Editing a nanobody against an N-acetyltransferase domain

A tryptophan on one of the target's helices marks this site, offering a broad ring for packing and a polar NH for hydrogen bonding. The target is an N-acetyltransferase domain-containing protein, possibly just one domain of it, and the binder is a nanobody. All structures and binding changes here are a computational model's predictions, not observations.

Target sequence: MKFKVRVGNINDASSITRIYNQGIEDRIATLETRLRNEKDMTEWLTNREERYKVIVIEDDDNIIYGWASINVFNSRCCYSGVGDISIYIGREHRGKGVGKILLNALLHVAKEQDFHKLVLSTFDFNKVGHKLYKALGFREVGTYMEQGILDGKFVNITVMEKLL

Starting nanobody: EVQLVESGGGLVQAGGSLRLSCAASGFSFGNFRMYWYRQAPGKEREWVAAISSRGTTNYADSVKGRFTISRDNSKNTVYLQMNSLKPEDTAVYYCNVRFPKGVDYTEEYWGQGTQVTVSS

Structure prediction before any mutation:
Amino acid sequence: MKFKVRVGNINDASSITRIYNQGIEDRIATLETRLRNEKDMTEWLTNREERYKVIVIEDDDNIIYGWASINVFNSRCCYSGVGDISIYIGREHRGKGVGKILLNALLHVAKEQDFHKLVLSTFDFNKVGHKLYKALGFREVGTYMEQGILDGKFVNITVMEKLL
Amino acid sequence: EVQLVESGGGLVQAGGSLRLSCAASGFSFGNFRMYWYRQAPGKEREWVAAISSRGTTNYADSVKGRFTISRDNSKNTVYLQMNSLKPEDTAVYYCNVRFPKGVDYTEEYWGQGTQVTVSS
């Protein structure tokens, strides 16, 4: 096994920032267009309650290949068992099975943290992401037509879910 | 909707004490870290104290040993006990909560603030 998955910390902020910004530049996974600096990401990491884990996947040389997070879906008590997830894989490491390993680890962490359900949103054109999520047992709930705007164009947003 | 309502501010002589309260509603209070901030006239808002959902506390160096943050999850309330008050503690005190909803988005809510004035 060449990859290790572990809980991320503030020392990973540089790598997390770089990989997130690659996702912004490549117009995948986020509607955000403004690049983030390490300070923004350090604050994001430190403002999280323990339950809302960030995890990283690294090789034997401790090079971070990707990261994933369990985020607040809704702060109302009746939704406390539902987590919203994000997954980002470094540009050079995409399409090599890294996302499947990381997502599988995230599912395990979510169960440990007493989530009973995970949800996510992704661009309808993100075919690689759709394939990954379906392989790990997510189902499509539906697609919001023209839900967001990216570079002046409407984009469709597909919502997926998995019961844990 | 998320609401945070501070109370307990007032005028107090140096060396005195005040207890601030922040009543919270509209979210799962017991699952989230709570914060106190303050803003003196002409200054940037600064962090004062934090308390985790499990009761772990952290303090800014300027208030450590004098201020105590606590919470009562049955009343959805966070408190700030301020002892040995100094004129430099004069500020509007704000309660704050944050919900990290993705790398680029943390929902953040503030109360209206309560004024603390410490006279010499």

Residues are numbered sequentially along each chain, not by an antibody scheme. The nanobody's CDR3 lies against that tryptophan, target W44, while CDR1 and CDR2 meet target loops around S75 and E49. Each design makes a pair of edits to the best design so far and is compared with it.

1. F27→Y and R33→Y, both in CDR1, give a poorer predicted binder. Beforehand, F27 packs against target S75 and R33 forms a salt bridge with target E49. The variant cannot be placed reliably, so its contacts are unknown. Tyrosine lacks the charge for that bridge, a plausible cost, though either edit could be responsible.

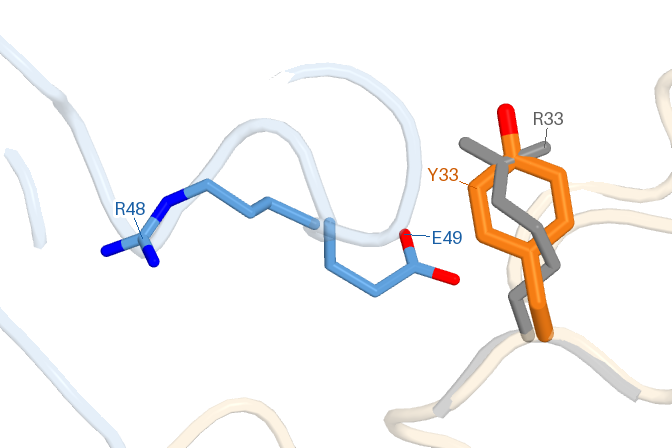
R33→Y near target R48 and E49, with the old side chain gray, the new one orange and target residues blue. Throughout, dashed lines are the polar contacts of just the one model drawn; some don't hold up in repeat predictions, and the text doesn't count them.

2. With F32→W in CDR1 and S53→R in CDR2, computed binding goes down sharply. F32 normally rests on target Y52, V72 and S75, and S53 hydrogen-bonds to target E49. No trustworthy pose emerges. Both replacements are larger and may crowd these contacts, even though arginine's charge would seem to suit E49.

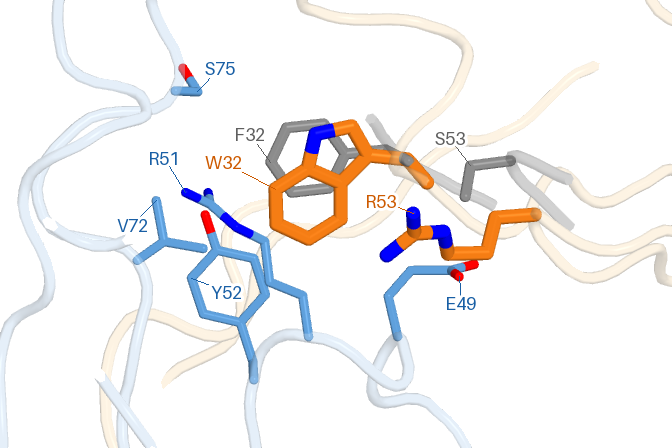
F32→W and S53→R with target E49, R51, Y52, V72 and S75.

3. The CDR3 edits P100→Q and V103→Y leave computed binding about level. Q100 keeps the backbone hydrogen bond to target V72 but trades packing on R48 and V72 for packing and hydrogen bonding with W44. Like the valine, Y103 sits among target Y20, M41, W44 and W67, and it adds packing on R36 and a backbone bond to W44. The added contacts bring no net gain, so the starting design stays.

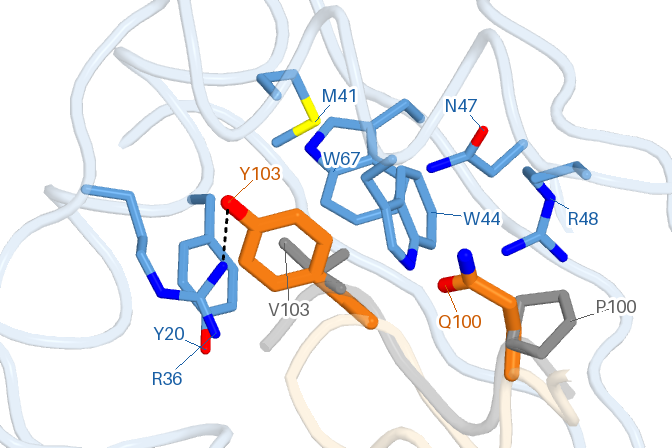
V103→Y and P100→Q with target Y20, R36, M41, W44, N47, R48 and W67.

4. R54→K in CDR2 and V103→P in CDR3 produce a design that outperforms the start in silico. Lysine preserves the salt bridge with target E50. Proline packs on target Y20 and W67, losing the valine's contact with M41 and W44. The contacts do not explain the gain, although proline may steady the loop. Both edits are carried forward.

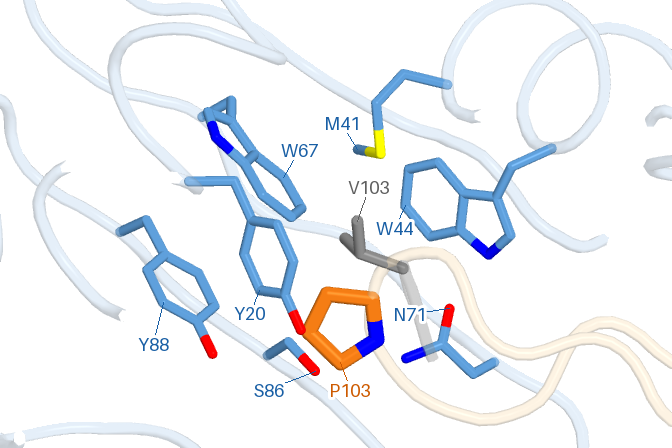
V103→P with target Y20, M41, W44, W67, N71, S86 and Y88.

5. After G26→A and F32→N in CDR1, the modelled interface deteriorates. G26 only grazes target S75 and R76, whereas F32 packs on Y52, V72 and S75. The new pose is too uncertain to read, but a small polar asparagine is probably a weak substitute for a ring on this largely nonpolar patch.

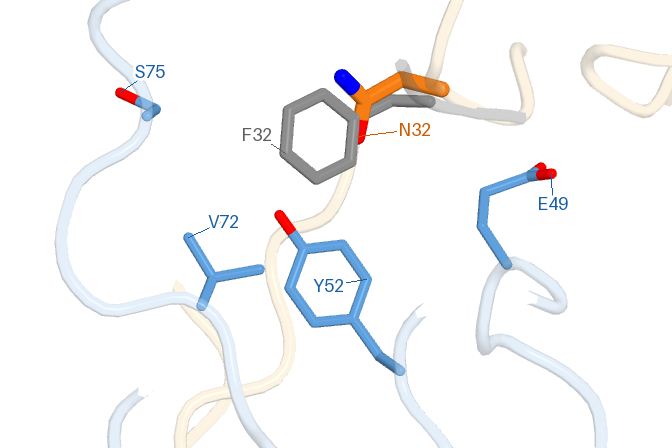
F32→N with target E49, Y52, V72 and S75.

6. Combining F27→G in CDR1 with P100→V in CDR3 makes a far poorer predicted binder. Glycine removes the ring that lies on target S75. Valine replaces a proline that packs on target R48 and makes a backbone hydrogen bond to V72. With no dependable pose, looser loops are only a possible explanation.

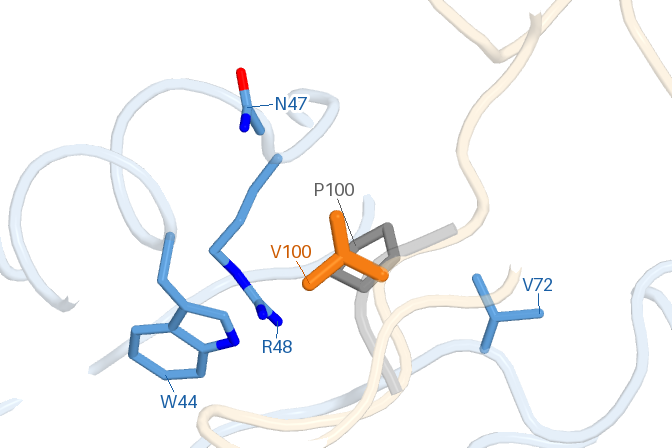
P100→V with target W44, N47, R48 and V72.

7. F99→S and G102→Y in CDR3 send computed binding steeply down. In the best design so far, F99 covers target V72 and S75, and the G102 backbone hydrogen-bonds to target W44. The model finds no convincing placement for the variant. Serine gives up most of the nonpolar surface at 99, though the tyrosine may also contribute.

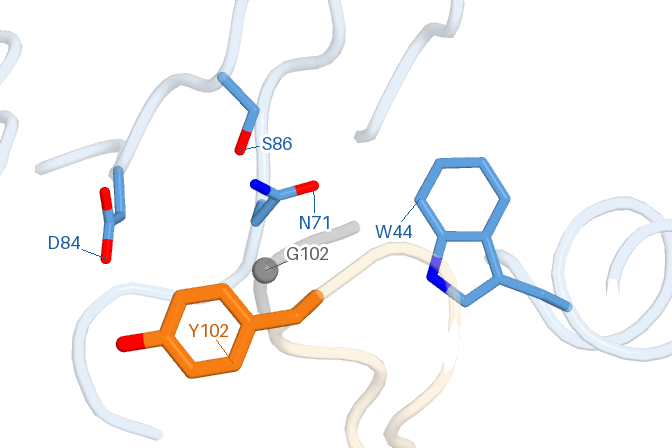
G102→Y with target W44, N71, D84 and S86.

8. The modelled interface improves with R98→K and G102→R in CDR3. K98 still packs on target N47 but loses the arginine's hydrogen bond to it, and binder P100 gains packing there. R102 retains the backbone bond to target W44, so glycine is not required for it. Its positive charge may suit nearby target D84, although no salt bridge appears at this stage. Both edits are kept.

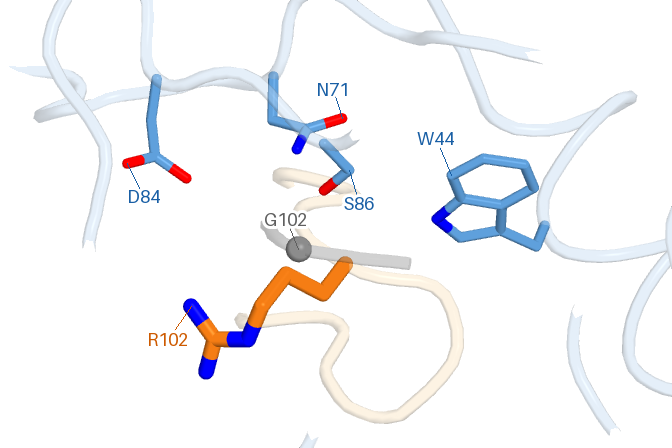
G102→R with target W44, N71, D84 and S86.

9. G26→P in CDR1 with S52→G in CDR2 underperforms in silico. Position 26 goes from brushing target S75 and R76 to brushing R76 alone, and position 52 stays at the fringe of target E49. Such marginal contacts do not account for the decline, which may reflect altered backbone preferences.

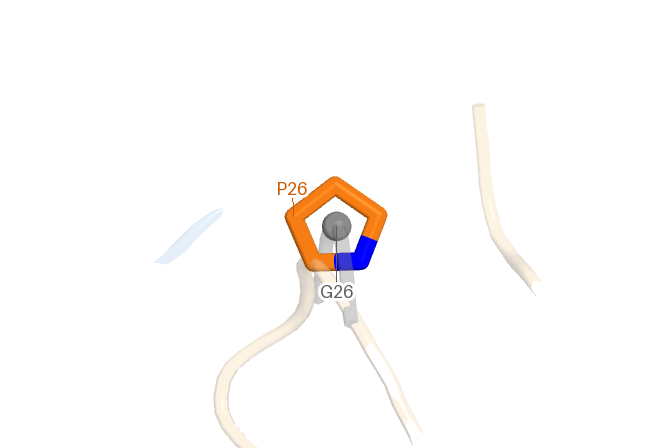
G26→P, with no target residue close enough to be drawn.

10. Computed binding goes down with S28→E and F32→I in CDR1. E28 keeps packing on target C77 and gains a hydrogen bond to S80, but the backbone bond to S75 disappears. I32 leaves target Y52, V72 and S75 and only skims E49, while binder F27 also comes off S75. Nonpolar character alone may be insufficient at 32 without the ring's shape and reach.

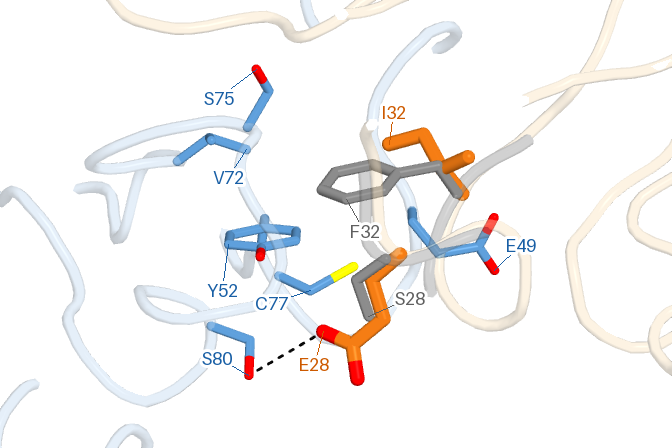
S28→E and F32→I with target E49, Y52, V72, S75, C77 and S80.

11. A design carrying F99→T and P100→K in CDR3 underperforms badly in silico. The original residues pack on target V72 and S75, and on N47 and R48, respectively. No reliable pose is available for their replacements. Threonine, like the earlier serine, may be too small and polar at 99, and lysine could bring a positive charge close to target R48.

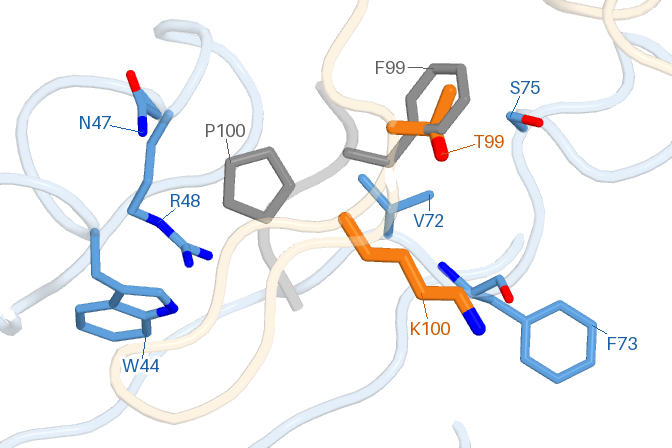
P100→K and F99→T, laid onto the earlier design's pose, with target W44, N47, R48, V72, F73 and S75.

12. K54→H in CDR2 and P100→Y in CDR3 yield a poorer predicted binder. In this comparison, both lysine and histidine make only glancing contact with target E50. Y100 keeps packing on target N47 and R48, adding W44 and a backbone bond to V72. However, binder F32 leaves target S75, and binder Y35 and K98 lose their contacts with target N47. The larger ring may gain its contacts at its neighbours' expense.

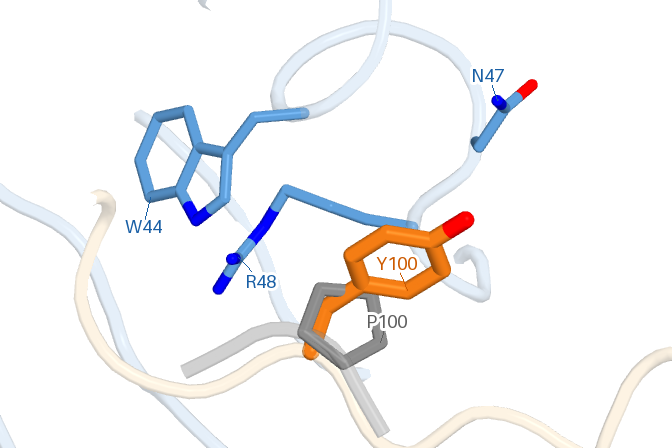
P100→Y with target W44, N47 and R48.

13. With S28→F in CDR1 and K101→G in CDR3, computed binding goes up. F28 packs on target C77 and S80, giving up the backbone bond to S75, which binder F27 and F32 also leave. G101 keeps backbone hydrogen bonds to target W44 and R48 but loses the lysine's contacts with V72 and F73. Binder P100 now packs on target Y52 and V72, and binder R33 swaps a backbone bond to target E49 for a salt bridge. Glycine may let the loop settle closer, though the new ring could matter as much. Both edits join the best design so far.

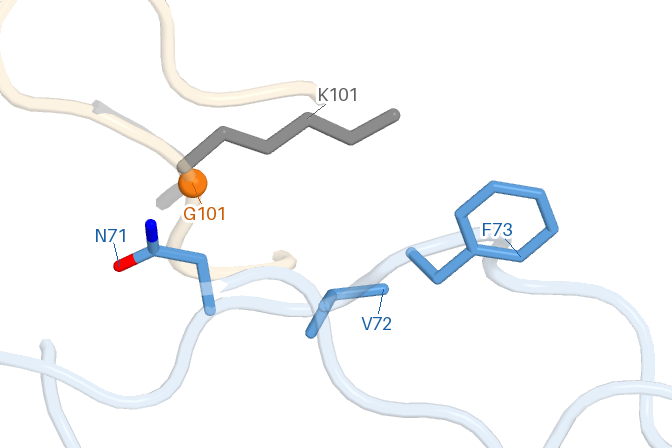
K101→G with target N71, V72 and F73.

14. The modelled interface deteriorates greatly after P100→L and G101→L in CDR3. L100 keeps target R48 and the backbone bond to V72, but trades packing on Y52 and V72 for N47. L101 packs on target V72, and its backbone bonds to N71 instead of W44 and R48. Binder R102 loses a hydrogen bond to target S121. New bonds from binder R33 and D104 do not compensate, suggesting that the earlier loop arrangement matters more.

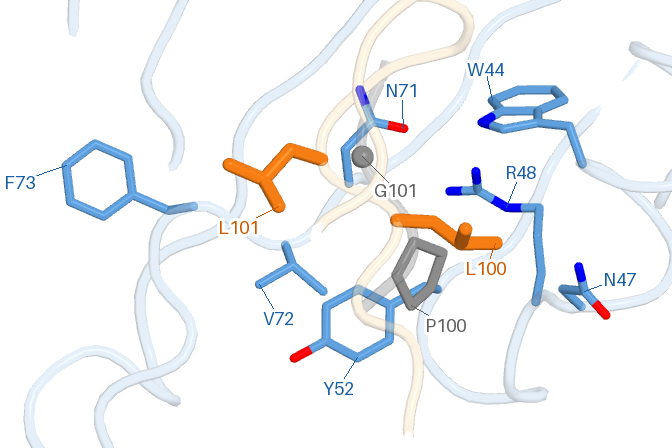
P100→L and G101→L with target W44, N47, R48, Y52, N71, V72 and F73.

15. N31→Y in CDR1 and F99→M in CDR3 make a better predicted binder. N31 hardly reaches target E49, R51 and Y52, whereas Y31 packs on R51, a natural partner for an aromatic ring. M99 preserves packing on target V72 and S75, so that contact needs no ring. Binder K98, D104 and Y109 gain hydrogen bonds to target N47, T30 and S75, respectively, while binder R102 and E107 lose theirs to target W44 and S75. Both edits are kept, and their contributions cannot be separated.

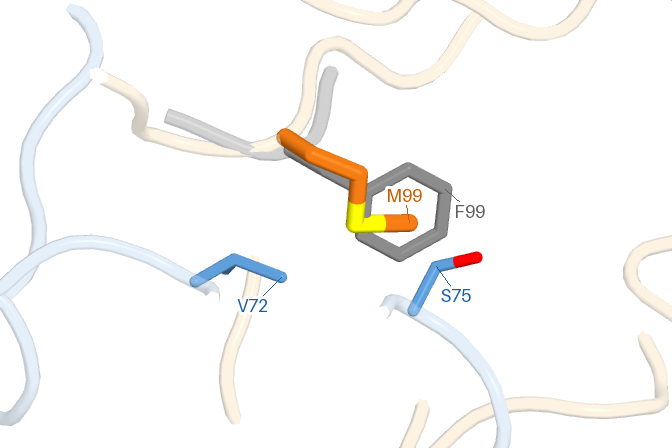
F99→M with target V72 and S75.

Design 15 is the overall best, a far better predicted binder than the start, with a confidently modelled interface. It carries S28→F, N31→Y, R54→K, R98→K, F99→M, K101→G, G102→R and V103→P.

Final nanobody: EVQLVESGGGLVQAGGSLRLSCAASGFFFGYFRMYWYRQAPGKEREWVAAISSKGTTNYADSVKGRFTISRDNSKNTVYLQMNSLKPEDTAVYYCNVKMPGRPDYTEEYWGQGTQVTVSS

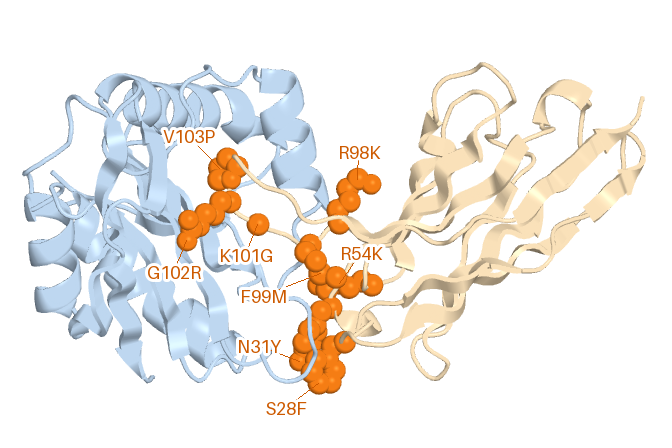
The final complex, with the target pale blue, the binder pale orange and side chains that differ from the start shown as orange spheres.

Because edits come in pairs, the preferences at individual positions remain inferences. In CDR3, the predictions favor a sizeable nonpolar side chain at 99 over target V72 and S75, followed by proline at 100 and glycine at 101, whose backbones bond to target V72, W44 and R48. In the final model, binder R102 forms a salt bridge with target D84 and a hydrogen bond with S121, P103 nestles among target Y20, M41, W44 and W67, and K98 holds target N47.

Outside CDR3, the predictions favor aromatic rings at 28, 31 and 32, against target C77 and S80, R51, and Y52 and V72, respectively. Target E49 and E50 are well matched by positive residues at 33 and 54 and a small hydrogen-bonding one at 53. They argue against replacing F32, putting small polar residues at 99, introducing leucines at 100 and 101, or disturbing G26 and F27.